# Fitting a minibinder to alpha-ribazole phosphatase

This site on alpha-ribazole phosphatase posed a mixed chemical problem: aromatic side chains lay among charges of both signs and stretches of loop backbone. Covering such a surface displaces water from greasy and polar groups alike, and buried polar groups generally need new partners.

Target sequence: MAVTLLRHTRLNVAPGICYGVSDIELAESFDREAGAILEELPDFDRIVTSPLSRCRRLADYIAAHTNRTVSEEIRVREMDFGRWEGQPWSDIPRVEIDAWAEDFLHSCPHGGESVAMLRARVLDALRDYRTTDGHTLIVTHAGVIKAALAANETAESHAVGIDFGAFVTLID

Starting binder, 83 residues: SKVKKLRKKIIKKIKKLREEYEKKGKKPITEKEKEELKELIDKINPPLLEGIHEIISDKNFDSEKLLKYVNLYLFLSDSTPEQ

Backbone model:
Amino acid sequence: MAVTLLRHTRLNVAPGICYGVSDIELAESFDREAGAILEELPDFDRIVTSPLSRCRRLADYIAAHTNRTVSEEIRVREMDFGRWEGQPWSDIPRVEIDAWAEDFLHSCPHGGESVAMLRARVLDALRDYRTTDGHTLIVTHAGVIKAALAANETAESHAVGIDFGAFVTLID
Amino acid sequence: SKVKKLRKKIIKKIKKLREEYEKKGKKPITEKEKEELKELIDKINPPLLEGIHEIISDKNFDSEKLLKYVNLYLFLSDSTPEQ
Repeated sequence: MAVTLLRHTRLNVAPGICYGVSDIELAESFDREAGAILEELPDFDRIVTSPLSRCRRLADYIAAHTNRTVSEEIRVREMDFGRWEGQPWSDIPRVEIDAWAEDFLHSCPHGGESVAMLRARVLDALRDYRTTDGHTLIVTHAGVIKAALAANETAESHAVGIDFGAFVTLID
Repeated sequence: SKVKKLRKKIIKKIKKLREEYEKKGKKPITEKEKEELKELIDKINPPLLEGIHEIISDKNFDSEKLLKYVNLYLFLSDSTPEQ
């Protein structure tokens, strides 16, 4: 039983804009990036995707080239950043950043999701797919992959980098 | 990847500075050490670097607050090579 977590490709968005559940267009390099991903992916049996279009389009591209089915999984959508969505990071009040830094797991200054809420839904989804026979490809987002890989609830364990179009395989 | 290596460099540098700061009677970090850390963090270019720069510039080096801030920034944003 195996799960591969794949981060969507680059986005058409200005640098320094906060986004999570907001639907953002893919960059014009999509076909090149998706093609490169296909060459690198391990064999898999099915595709599960975040419903956000930046993931769904990549999942559909992969499905078309591998004859695999695609299903949507809302629990692997990106973190909801509430009031911060669409704002330049530079416009976010420092006091709200300080509050989150002081309580990484539970603080929710933007009114969306805390890290604890994100972790709960991601780990719940992974439990289902890691106990499913075969190999599931999950097309998802950076925040989700960080929560999936975190060894514990600390900020340090969640500060893992994952590049656009990169993936990690979890084997049971 | 270059991003993963850069993130590790930043965390390692901060931890080393914390150890030296504690062992040396909590003497302030040097201007050179401040610039080296700022240079590493600027390569990641998280959108909220001002908070990090304020912590680095404080005459009392608060390495625990810095780690909290840096780890949150690393969680919130992944740098791309084009940024």

All structures were computed, and every effect came from comparing modelled interfaces rather than from measurement. Each mutant was made from the best design so far, called the parent. Residues belong to the binder unless labelled as the target's.

## 1. R7Y and D78F

R7, in helix 1, hydrogen-bonded to the backbone of target A159, while loop residue D78 formed a salt bridge with target K146. The double mutant was predicted to bind less avidly than the parent.

Y7 found no steady contact, and F78 made only a backbone hydrogen bond to target R7. Losing the carboxylate beside a lysine probably hurt, though either replacement could have contributed.

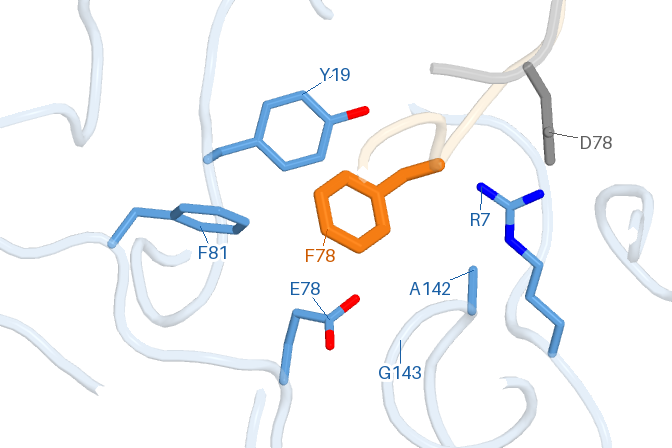
D78F near target R7, Y19 and A142, with the old binder laid onto the new pose, the old side chain gray, the new one orange and target residues blue. Dashes in these pictures mark polar contacts in a single prediction; the description keeps to bonds found in a majority of the models.

## 2. R7E, E50L, Y69F and F75E

R7 bonded to target A159, and E50 grazed target R94. In helix 4, Y69 hydrogen-bonded to target D98, and F75 nestled among target M79, W100, F104, V115, K146 and H158. This mutant performed far worse than the parent in the prediction.

No reliable pose emerged, so the new contacts were unknown. A carboxylate in F75's largely hydrophobic pocket was a plausible culprit, but was not tested separately.

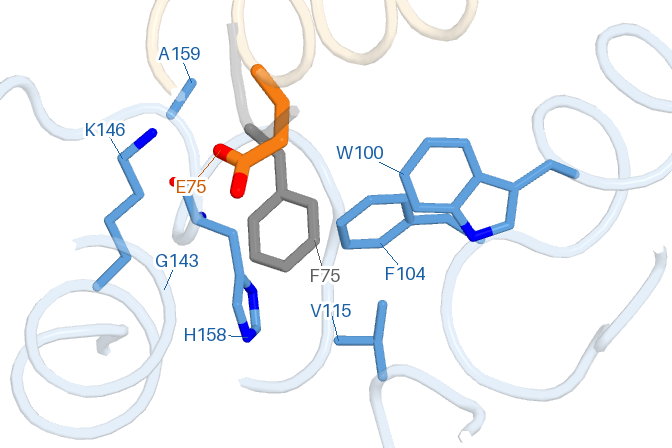
F75E with target W100, F104, V115 and K146.

## 3. F75R

Here only the phenylalanine in that pocket was replaced. The modelled mutant behaved as a severely compromised binder.

R75 kept the backbone hydrogen bond to target K146 but packed only on target F104. A flexible, charged side chain apparently could not substitute for a ring in these greasy surroundings.

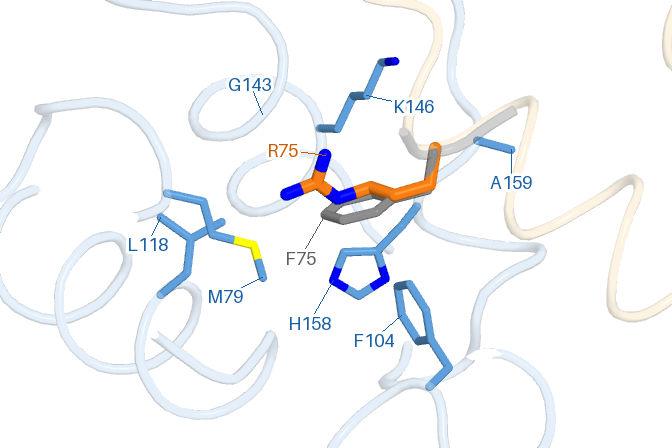
F75R with target M79, F104, K146 and H158.

## 4. K4N

K4, in helix 1, had no steady contact with the target. The prediction marked K4N as probably a better binder, and it became the parent.

N4 packed on target G161 and hydrogen-bonded to its backbone. Glycine leaves the main chain accessible, which likely suited a short amide. The tail's contacts with target R10 and P15 disappeared, but the gain survived.

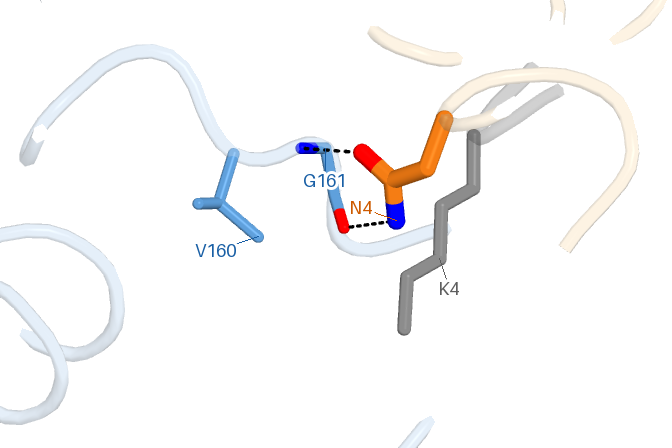
K4N beside target V160 and G161.

## 5. K15Y, L48Y, L74F and P81S

K15 formed a salt bridge with target E156, and L48 packed on target I97. L74 touched target A159 and bonded through its backbone to target K146, while P81 brushed target D163. Together the replacements improved predicted binding, and all were carried forward.

Y48 and F74 kept the old contacts, and Y15 and S81 had no steady ones. Elsewhere, R7 packed on target A159 and no longer crowded the like charge of target K146, and F75 regained contact with target W100. Better seating may explain the gain, but no single replacement could be credited.

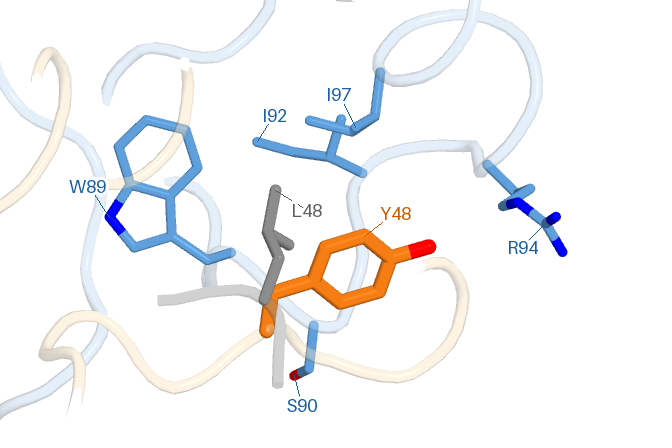
L48Y with target W89, R94 and I97.

## 6. E54A and K65F

E54, in helix 3, formed a salt bridge with target R94, whereas K65 in helix 4 had no steady partner. With the parent as the baseline, this pair left predicted affinity about level, and it was not kept.

A54 hardly reached target R94, while F65 lay against target D98, A101 and E102. Either a loss and a gain cancelled, or neither contact mattered much.

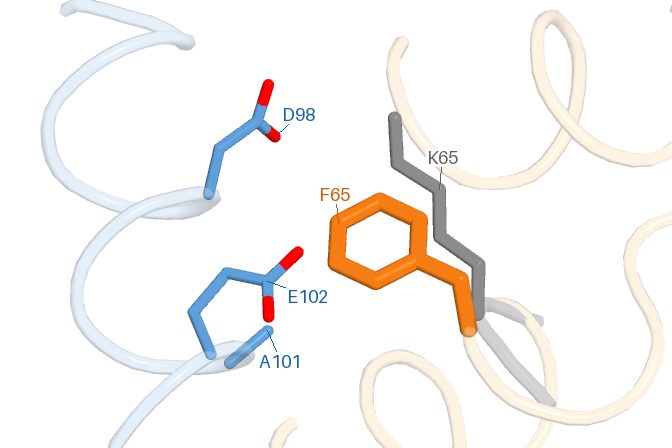
K65F beside target D98, A101 and E102.

## 7. K68R and T80V

K68 packed on target A101 and paired with target E102, while T80, in the tail after helix 4, made no steady contact. The mutant was expected to bind more avidly than the parent, and took its place.

R68 preserved the lysine's contacts. V80 packed on target G16, C18 and W89, and S81 gained a backbone-to-backbone hydrogen bond with target G16. Exchanging threonine's hydroxyl for a methyl plausibly helped the tail settle, although arginine's share was not separated.

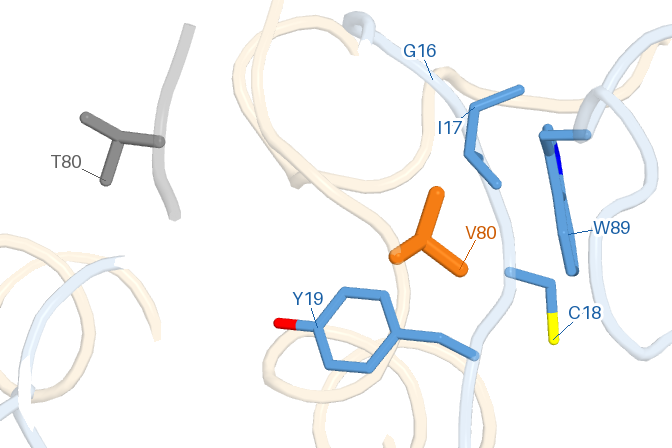
T80V near target G16, C18 and W89, with the old binder laid onto the new pose.

## 8. L72M, F74T, F75Y and D78G

L72 packed on target W100, A101 and F104, F74 rested on target A159, and F75 filled its pocket. D78 now formed salt bridges with both target R7 and K146. In the model, this mutant performed far worse than the parent.

M72 traded target F104 for I97, T74 lost the backbone bond to target K146, and Y75 lost target M79. G78 had no side chain for either salt bridge. Stripping that acid and putting a hydroxyl into the pocket were both likely costs.

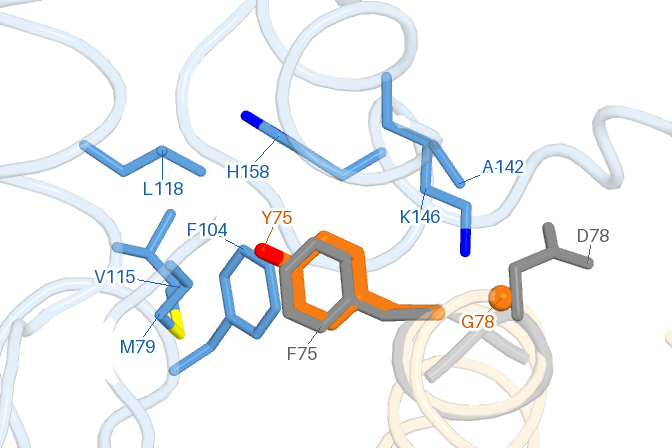
F75Y and D78G with target M79, F104, A142 and K146.

## 9. S1Y and L76V

S1 only skimmed target D163, whereas L76 sat in an aromatic cluster of target F81, W84, W89 and W100. The mutant behaved as a badly compromised binder in the prediction.

Y1 remained marginal, and V76 lost target F81 and W84. Valine is shorter and less comfortable in a helix, so it was the likelier cause.

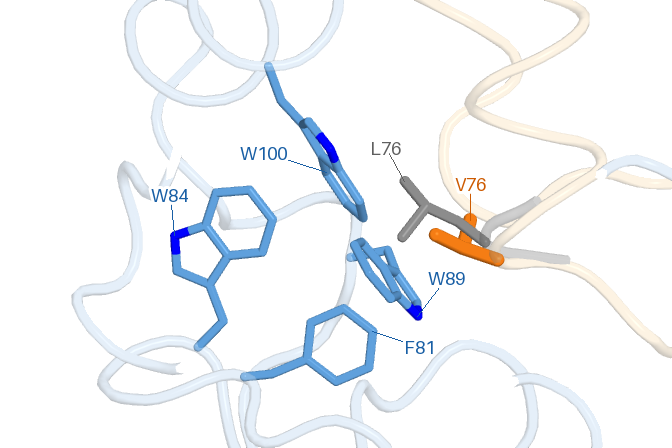
L76V among target F81, W84, W89 and W100.

## 10. L72Y, S77W, E82I and Q83N

L72 lay against target W100, A101 and F104. S77 had no steady contact, and E82 and Q83 just brushed target P15 and G16. The computed verdict was probably a much worse binder.

Y72 hydrogen-bonded to the backbone of target I97 but lost target F104, as methionine had. W77 and I82 found no steady partners, and N83 grazed target R10. Extra bulk on helix 4 may have disturbed its fit.

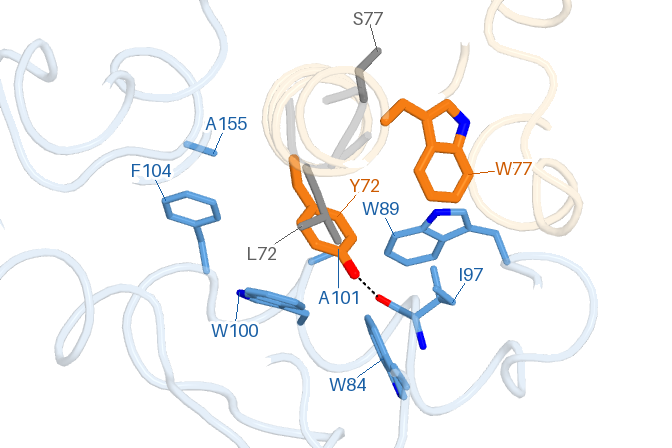
L72Y and S77W with target W89, I97, W100 and F104.

## 11. S81P and E82L

S81 by now hydrogen-bonded to the backbone of target A14, G16 and I17, while E82 was peripheral. The pair impaired predicted binding.

Neither new residue held a steady contact, and D78 lost its backbone bond to target Y19. Proline lacks both a hydroxyl and a backbone NH, so it probably loosened the tail from this loop.

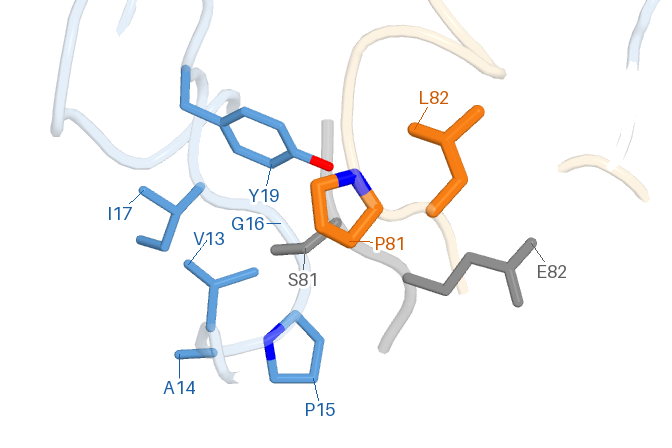
S81P and E82L near target A14, P15, G16 and I17.

## 12. Y69K

Y69 hydrogen-bonded to target D98 and packed on target D98 and A101. Relative to the parent, this single replacement lowered predicted affinity.

K69 formed a salt bridge with target D98 but lost the packing, and R7 slipped off target A159 and V160. An exposed ion pair apparently did not repay the loss of the ring.

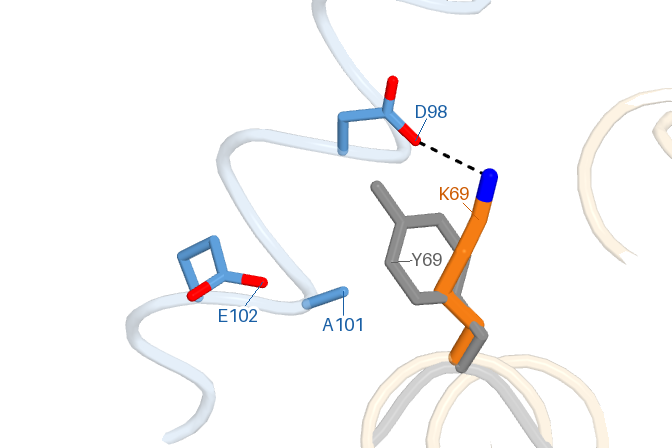
Y69K beside target D98, A101 and E102.

## 13. G51Q and Y69K

G51, in helix 3, scarcely touched target R94, and Y69 rested on target D98 and A101. This mutant was expected to bind less avidly than the parent.

Q51 packed on and hydrogen-bonded to target R94. K69 both paired with target D98 and retained the packing, but sat near the like charge of target R94. Since lysine fell short with or without that packing, tyrosine's shape or neutrality probably mattered.

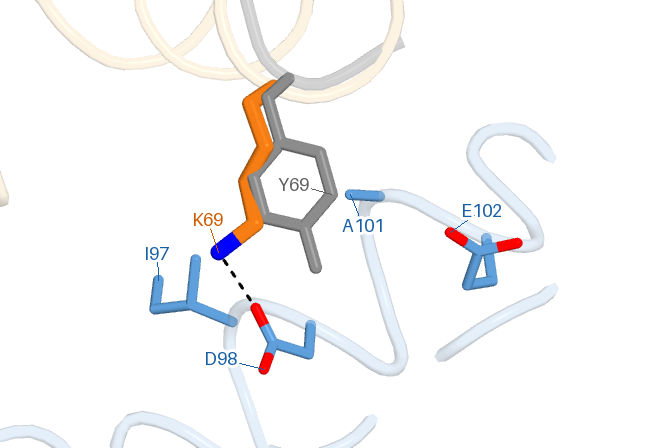
Y69K with target I97, D98, A101 and E102.

## 14. Y15L and S79N

Y15 now hydrogen-bonded to target E156. S79 made a backbone-to-backbone bond with target Y19 and packed on target F81. The modelled mutant performed worse than the parent.

L15 lost its partner, while N79 kept serine's contacts and added hydrogen bonds to target Y19 and E78. R7 again left target A159 and V160. Weaker anchoring of helix 1 may have outweighed the new bonds.

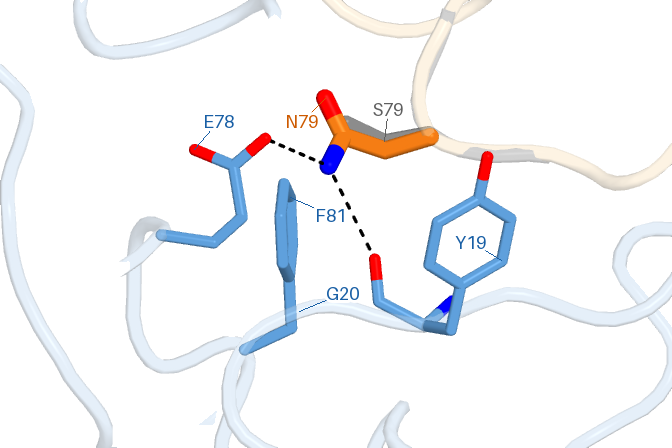
S79N with target Y19, E78 and F81.

## 15. N71A and S81P

N71, in helix 4, packed on target A155 and E156, and S81 held the target's A14–I17 loop. This mutant behaved as a compromised binder in the model.

A71 kept both contacts, whereas P81 again had no steady ones. The recurrence pointed toward proline, although it was never introduced alone.

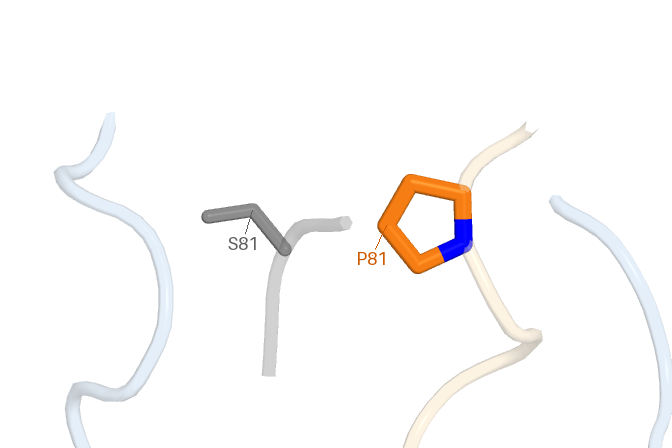
Close-up of S81P, with the old binder laid onto the new pose and no target residue near enough to be drawn.

## What the predictions favor

The best design came from mutant 7 and carried K4N, K15Y, L48Y, K68R, L74F, T80V and P81S. Its interface was modelled with confidence, and it was predicted to bind far better than the start.

Final binder: SKVNKLRKKIIKKIYKLREEYEKKGKKPITEKEKEELKELIDKINPPYLEGIHEIISDKNFDSEKLLRYVNLYFFLSDSVSEQ

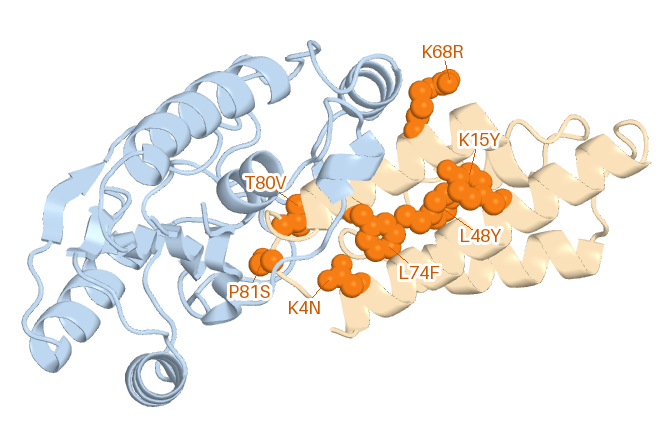
The final complex, with the target pale blue, the binder pale orange and side chains that differ from the start as orange spheres.

The predictions favored a hydrophobic core on helix 4: phenylalanine at 75 in the pocket around target M79, W100 and F104, with leucines at 72 and 76 against the target's aromatics. Tyrosine at 69 suited target D98 better than lysine did.

In the tail, they favored aspartate at 78 for target R7 and K146, a small hydrophobe at 80 near target W89, and serine at 81 for the target's loop backbone. On helix 1, asparagine at 4 suited target G161, with weaker evidence for tyrosine at 15.

The clearest things to avoid were positive charge at 75 or 69. Mutants with several replacements also argued against shortening 76, adding bulk at 72, removing the acid at 78 or putting proline at 81, even when new hydrogen bonds appeared elsewhere.